# Side-chain replacements in a nanobody directed at an ArsR family regulator

The target is an ArsR family transcriptional regulator from a Candidatus Aenigmatarchaeota archaeon.

Target sequence: MSWRLFVSDSDPYRKLLREYEVLVLDFFEDRRGVWVTARDVWEYVDERLGGETGFPRMVILSLLKRLVEAGIIENRKEERAGRVYSYYLMPRT

Starting nanobody, numbered sequentially along the chain: EVQLVESGGGLVQAGGSLRLFCAASGFTLSNSNVAWLRQAPGKRREWVALILDDGETDYADSVKDRFTISRDNAKNTVSLQMNSLKPEDTAIYFCARMDSNFNILWGQGTQVTVSS

All structures and effects described here are computed, and none rests on a binding measurement.

## The CDR1 and CDR2 contacts

One would expect the variant carrying N33D and Y59F to bind more tightly than the starting design. The start has no reliably modelled binding mode, whereas the variant places Asp33, in CDR1, against target Met58 and in a salt bridge with target Lys65. Phe59, in CDR2, only grazes target Arg57. The new charge pair is a plausible cause, although the replacements are not tested separately. Both are kept, and this variant becomes the reference, the best design so far, on which the next is built.

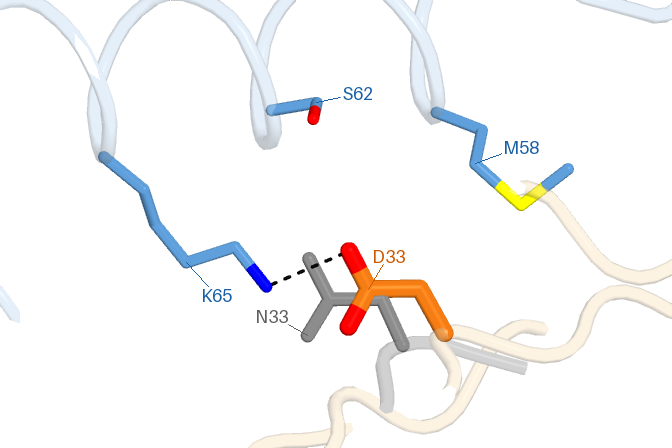
N33D is shown with target Met58, Ser62 and Lys65; in close-ups the old side chain is gray, the new one orange and the target's residues blue. Here and below, any dashes link polar atoms that lie close in one sampled model; the text follows the consensus of the predictions, so the two can differ.

With L52F and E56D, both in CDR2, predicted affinity is severely compromised. In the reference, Leu52 brushes target Leu61, while Glu56 forms a salt bridge with target Lys77 and a hydrogen bond to target Ser86. The variant has no dependable placement on the target. A bulkier ring and a shorter acid may both fit this arrangement poorly, and neither is retained.

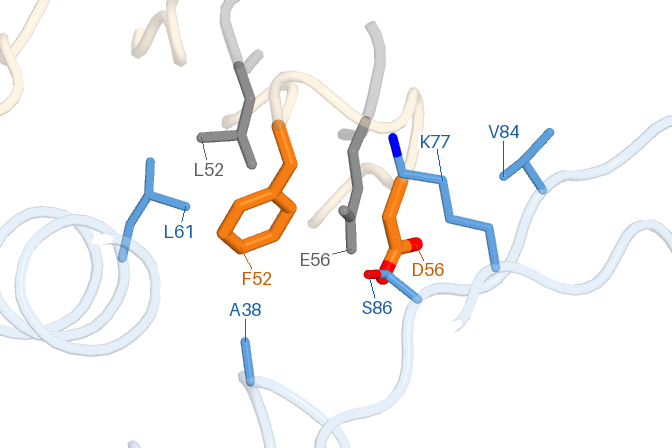
L52F and E56D are shown with target Ala38, Leu61, Lys77, Val84 and Ser86.

## CDR3, position 52 and the target's helices

Combining L52F with M98L is expected to lower affinity greatly. Met98, in CDR3, rests on target Met58 and Val59, and Leu52 lies at the edge of target Leu61. Both new side chains are nonpolar, yet the modelled complex becomes uncertain, which suggests that shape matters as well as hydrophobicity. The reference stands.

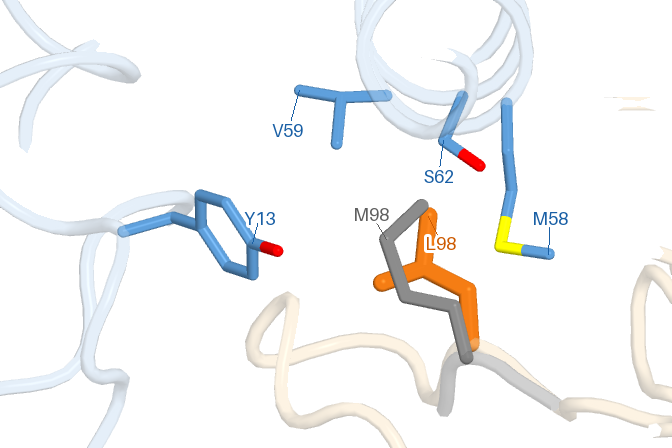
M98L is shown with target Tyr13, Met58, Val59 and Ser62.

M98L alone takes predicted binding down relative to the reference. The contacts of Met98 with target Met58 and Val59 give way to a complex that cannot be modelled with confidence. Branched leucine is less adaptable than methionine and may not settle into the same space in this loop. Met98 stays.

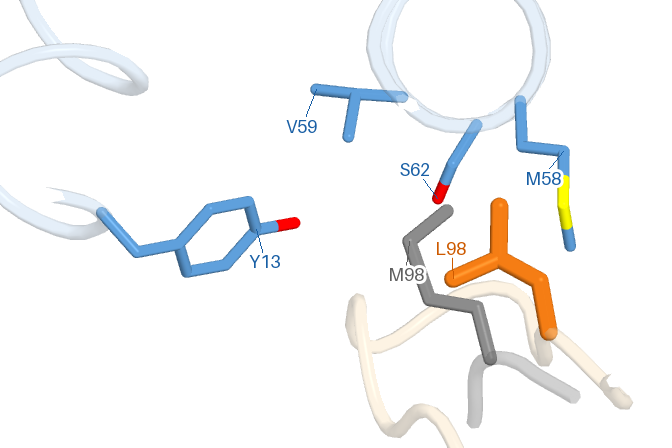
M98L on its own is shown with target Tyr13, Met58, Val59 and Ser62.

One would likewise expect the single L52F variant to bind more weakly than the reference. Leu52 has only marginal contact with target Leu61, so lost packing hardly explains why the binding mode becomes unreliable; the ring may be difficult to accommodate here. The replacement is discarded. L52F and M98L thus each carry a cost in this background, and the pair costs more than either.

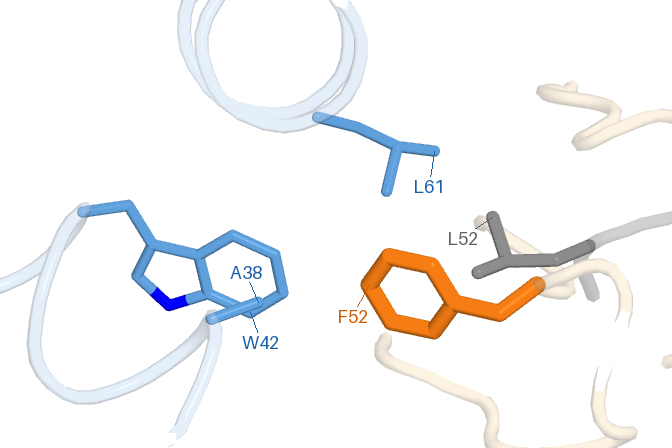
L52F is shown with target Ala38, Trp42 and Leu61.

For F102W with I104D, both in CDR3, computed affinity is badly impaired. Phe102 is surrounded by target Leu5, Phe6, Leu17, Ser62, Leu63 and Arg66, and its backbone hydrogen-bonds to target Tyr13. Ile104 lies against target Tyr13 and Phe55. The variant finds no convincing pose and is set aside. Tryptophan could overfill the first site, and aspartate would be costly to bury against aromatic rings at the second, but their effects cannot be separated.

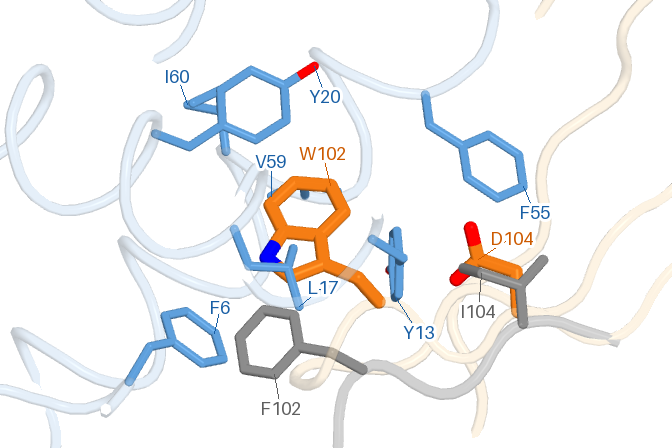
F102W and I104D, laid onto the earlier design's pose, are shown with target Phe6, Tyr13, Leu17, Tyr20, Phe55, Val59 and Ile60.

Pairing M98L with I104P is expected to raise affinity. Leu98 keeps the methionine's contacts with target Met58 and Val59 and also reaches target Phe55, while Pro104 covers target Tyr13 and Phe55 as isoleucine did. Because M98L alone is unfavorable, the proline makes the difference, perhaps by restricting CDR3 to a shape in which leucine fits. Both replacements enter the reference.

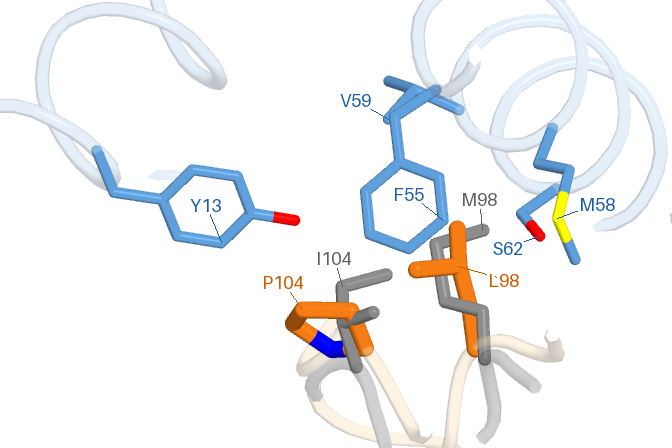
M98L and I104P are shown with target Tyr13, Phe55, Met58, Val59 and Ser62.

## Polar contacts and their neighbors in CDR2 and CDR3

E56D and N103D together send predicted binding far below that of the reference. Glu56 now lies against target Val84 and hydrogen-bonds to target Ser86, and Asn103, in CDR3, hydrogen-bonds to target Arg14. No trustworthy complex emerges for the variant, so both replacements are dropped. Asp56 might fall short of its partners, but an acid near arginine would ordinarily seem suitable, and the contacts do not reveal which change is responsible.

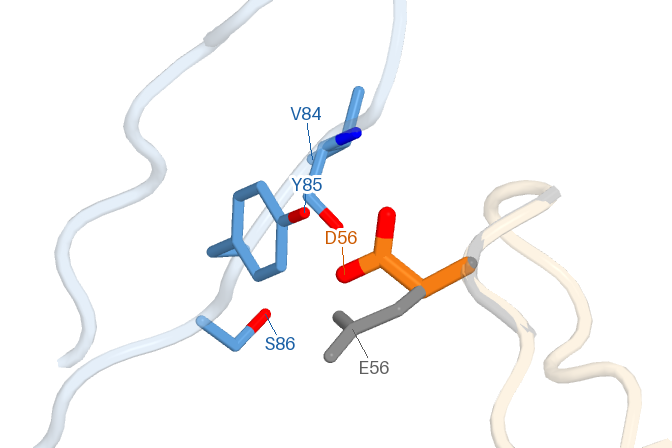
E56D, laid onto the earlier design's pose, is shown with target Val84, Tyr85 and Ser86.

One would expect the variant with D58V and R97K to bind less tightly than the reference. Asp58, in CDR2, forms a salt bridge with target Arg39, whereas Val58 packs against target Trp42 instead. At CDR3 position 97, arginine and lysine alike only skim target Met58. The small nonpolar contact may be poor compensation for the charge pair, though R97K could also contribute. The reference is unchanged.

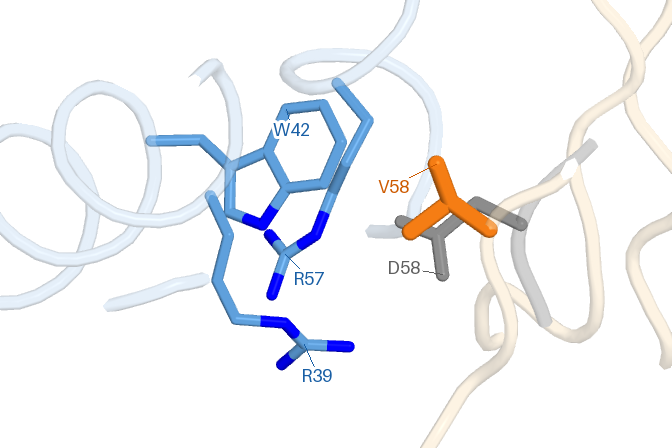
D58V is shown with target Arg39, Trp42 and Arg57.

With E56D and A96V, predicted affinity is improved. Asp56 exchanges the glutamate's contacts with target Val84 and Ser86 for a salt bridge to target Lys77, a partner that binder Asp54 loses. At the base of CDR3, Val96 packs against target Phe55 and Met58, which alanine scarcely reaches. Binder Leu37 also gains contact with target Phe55, and binder Leu52 with target Lys65. Fuller nonpolar packing may underlie the gain, and the shorter acid is evidently tolerable in this company. Both replacements are carried forward.

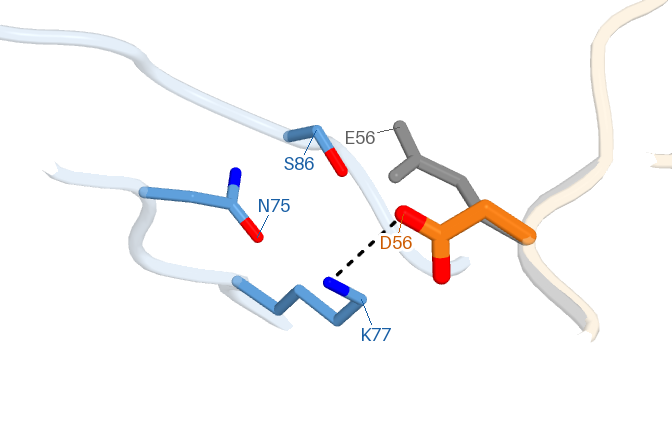
E56D, with the old binder laid onto the new pose, is shown with target Asn75, Lys77 and Ser86.

Introducing D53L and N101V is expected to reduce affinity sharply. Asp53, in CDR2, packs and forms a salt bridge with target Lys65, although it also lies near the like-charged target Glu69. Asn101, in CDR3, hydrogen-bonds through its backbone to target Arg14. The variant's placement is uncertain, and it is not pursued. Leucine would remove the repulsion but also the salt bridge, while β-branched valine might distort the backbone that meets the arginine.

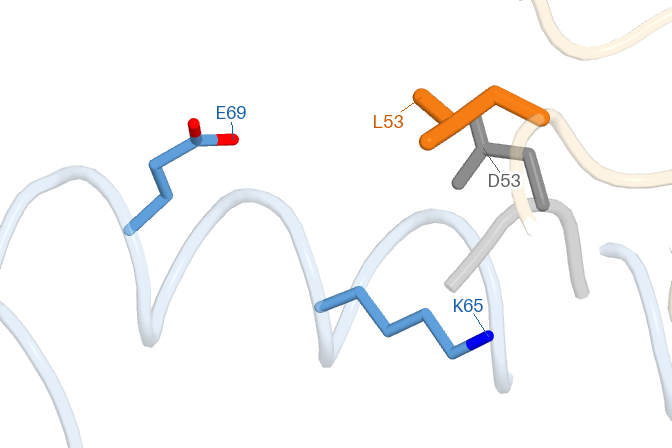
D53L is shown with target Lys65 and Glu69.

## The surfaces around target Phe55 and Leu61

S32T with P104I brings predicted binding steeply down. Ser32, in CDR1, has no persistent contact with the target, whereas Pro104 sits on target Tyr13 and Phe55. Restoring isoleucine beside Leu98 again leaves the binding mode unresolved, consistent with leucine depending on the proline, although an indirect effect of Thr32 cannot be excluded. Neither replacement is adopted.

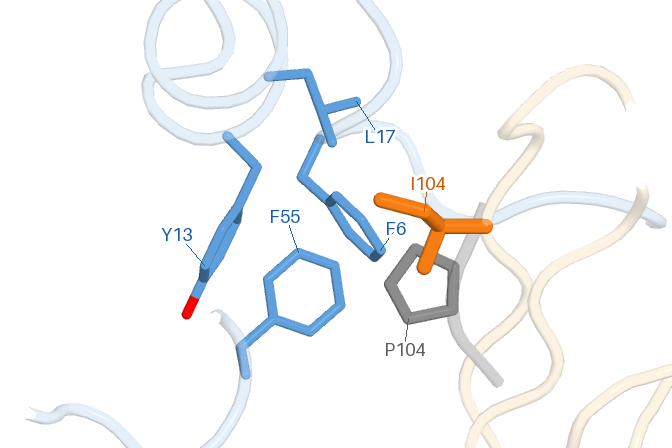
P104I is shown with target Phe6, Tyr13, Leu17 and Phe55.

One would expect L52F, made on the present reference, to give tighter binding. Leu52 packs against target Lys65, and Phe52 extends this contact to target Leu61. Binder Trp47, in the framework, gains packing on target Trp42 and Leu61, and the salt bridge of binder Asp33 moves from target Lys65 to Arg66. Binder Asp53 loses its bridge to target Lys65, and binder Ser100 its backbone hydrogen bond to target Arg66. The same replacement was unfavorable earlier, so the intervening changes at positions 56, 96, 98 and 104 presumably seat the binder in a way that admits the ring. Phe52 joins the reference.

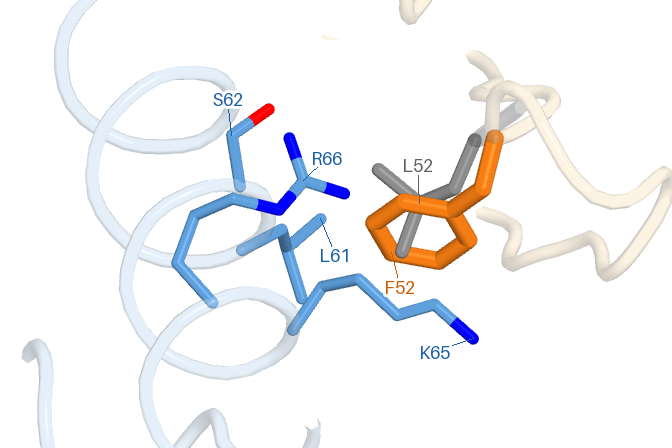
L52F is shown with target Leu61, Ser62, Lys65 and Arg66.

Under the reversion V96A, computed affinity is heavily compromised. Val96 packs against target Phe55 and Met58, and with alanine the complex is no longer well defined. Removing two methyl groups probably leaves a gap in the nonpolar interface. This variant isolates the importance of Val96 in the current background, and the valine is retained.

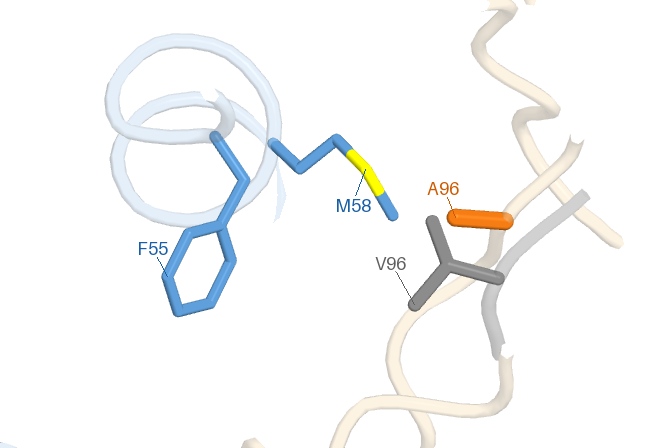
V96A is shown with target Phe55 and Met58.

Reverting both positions, with V96A and L98M, is also expected to lower affinity greatly. Val96 and Leu98 share target Phe55 and Met58, with the leucine also touching target Val59, and the variant yields no reliable pose. Flexible methionine apparently cannot make up for the smaller alanine. Since V96A alone is already so damaging, little can be said about L98M itself, and the reference stays as it is.

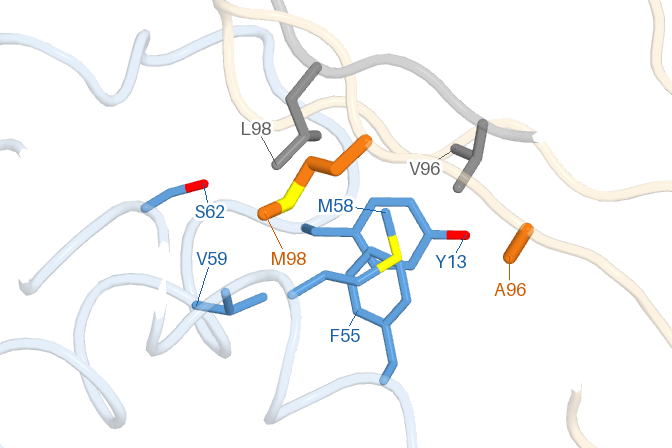
L98M and V96A are shown with target Tyr13, Phe55, Met58, Val59 and Ser62.

## Positions 58 and 101 and their polar partners

D58E with N101S moves predicted binding up from the reference. Asp58 by now makes only a glancing contact with target Leu61. Glu58 packs against that residue, forms a salt bridge with target Lys77 and hydrogen-bonds to target Ser86, while Ser101 preserves the backbone hydrogen bond to target Arg14. The glutamate's longer reach is the more visible explanation, but the serine may share the credit. Both replacements are kept.

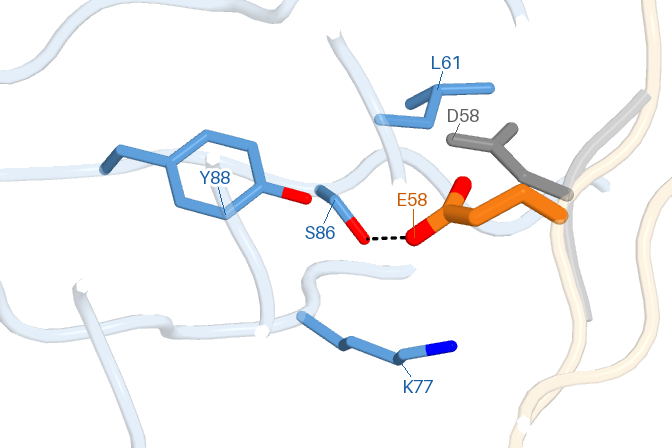
D58E is shown with target Leu61, Lys77, Ser86 and Tyr88.

## What the target asks of a binder

This last variant is the best overall, with a confidently modelled interface and predicted binding far better than that of the start. It carries N33D, L52F, E56D, D58E, Y59F, A96V, M98L, N101S and I104P.

Final sequence: EVQLVESGGGLVQAGGSLRLFCAASGFTLSNSDVAWLRQAPGKRREWVALIFDDGDTEFADSVKDRFTISRDNAKNTVSLQMNSLKPEDTAIYFCVRLDSSFNPLWGQGTQVTVSS

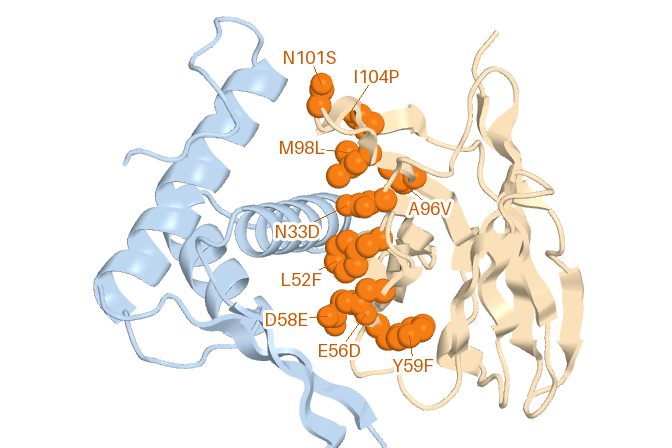
The whole final complex is shown with the target in pale blue, the binder in pale orange and the side chains that differ from the start as orange spheres.

The predictions favor close nonpolar packing on the target's helices. Binder Val96, Leu98 and Pro104 together cover target Tyr13, Phe55, Met58 and Val59, supported by framework Leu37 and Trp106. Binder Phe102 occupies the site lined by target Leu5, Phe6, Leu17 and Leu63, and binder Trp47, Leu50 and Phe52 gather on target Leu61.

Around this core, the predictions favor acids long enough to reach the target's basic residues. Binder Asp33 and Asp53 pair with target Arg66, binder Asp54 and Asp56 with target Lys65, and binder Asp56 and Glu58 with target Lys77. Framework Asp61 and Asp65 meet target Arg39 and Arg83, respectively, while the backbone of binder Ser101 and the polar Asn103 engage target Arg14.

The clearest change to avoid is shrinking binder position 96 to alanine. Paired replacements also counsel against nonpolar residues at 53, 58 or 101, tryptophan at 102 and aspartate at 103 or 104, though none of these is tested alone. Finally, the preferences depend on context: Leu98 is favored only alongside Pro104, and Phe52 only after the surrounding interface has changed.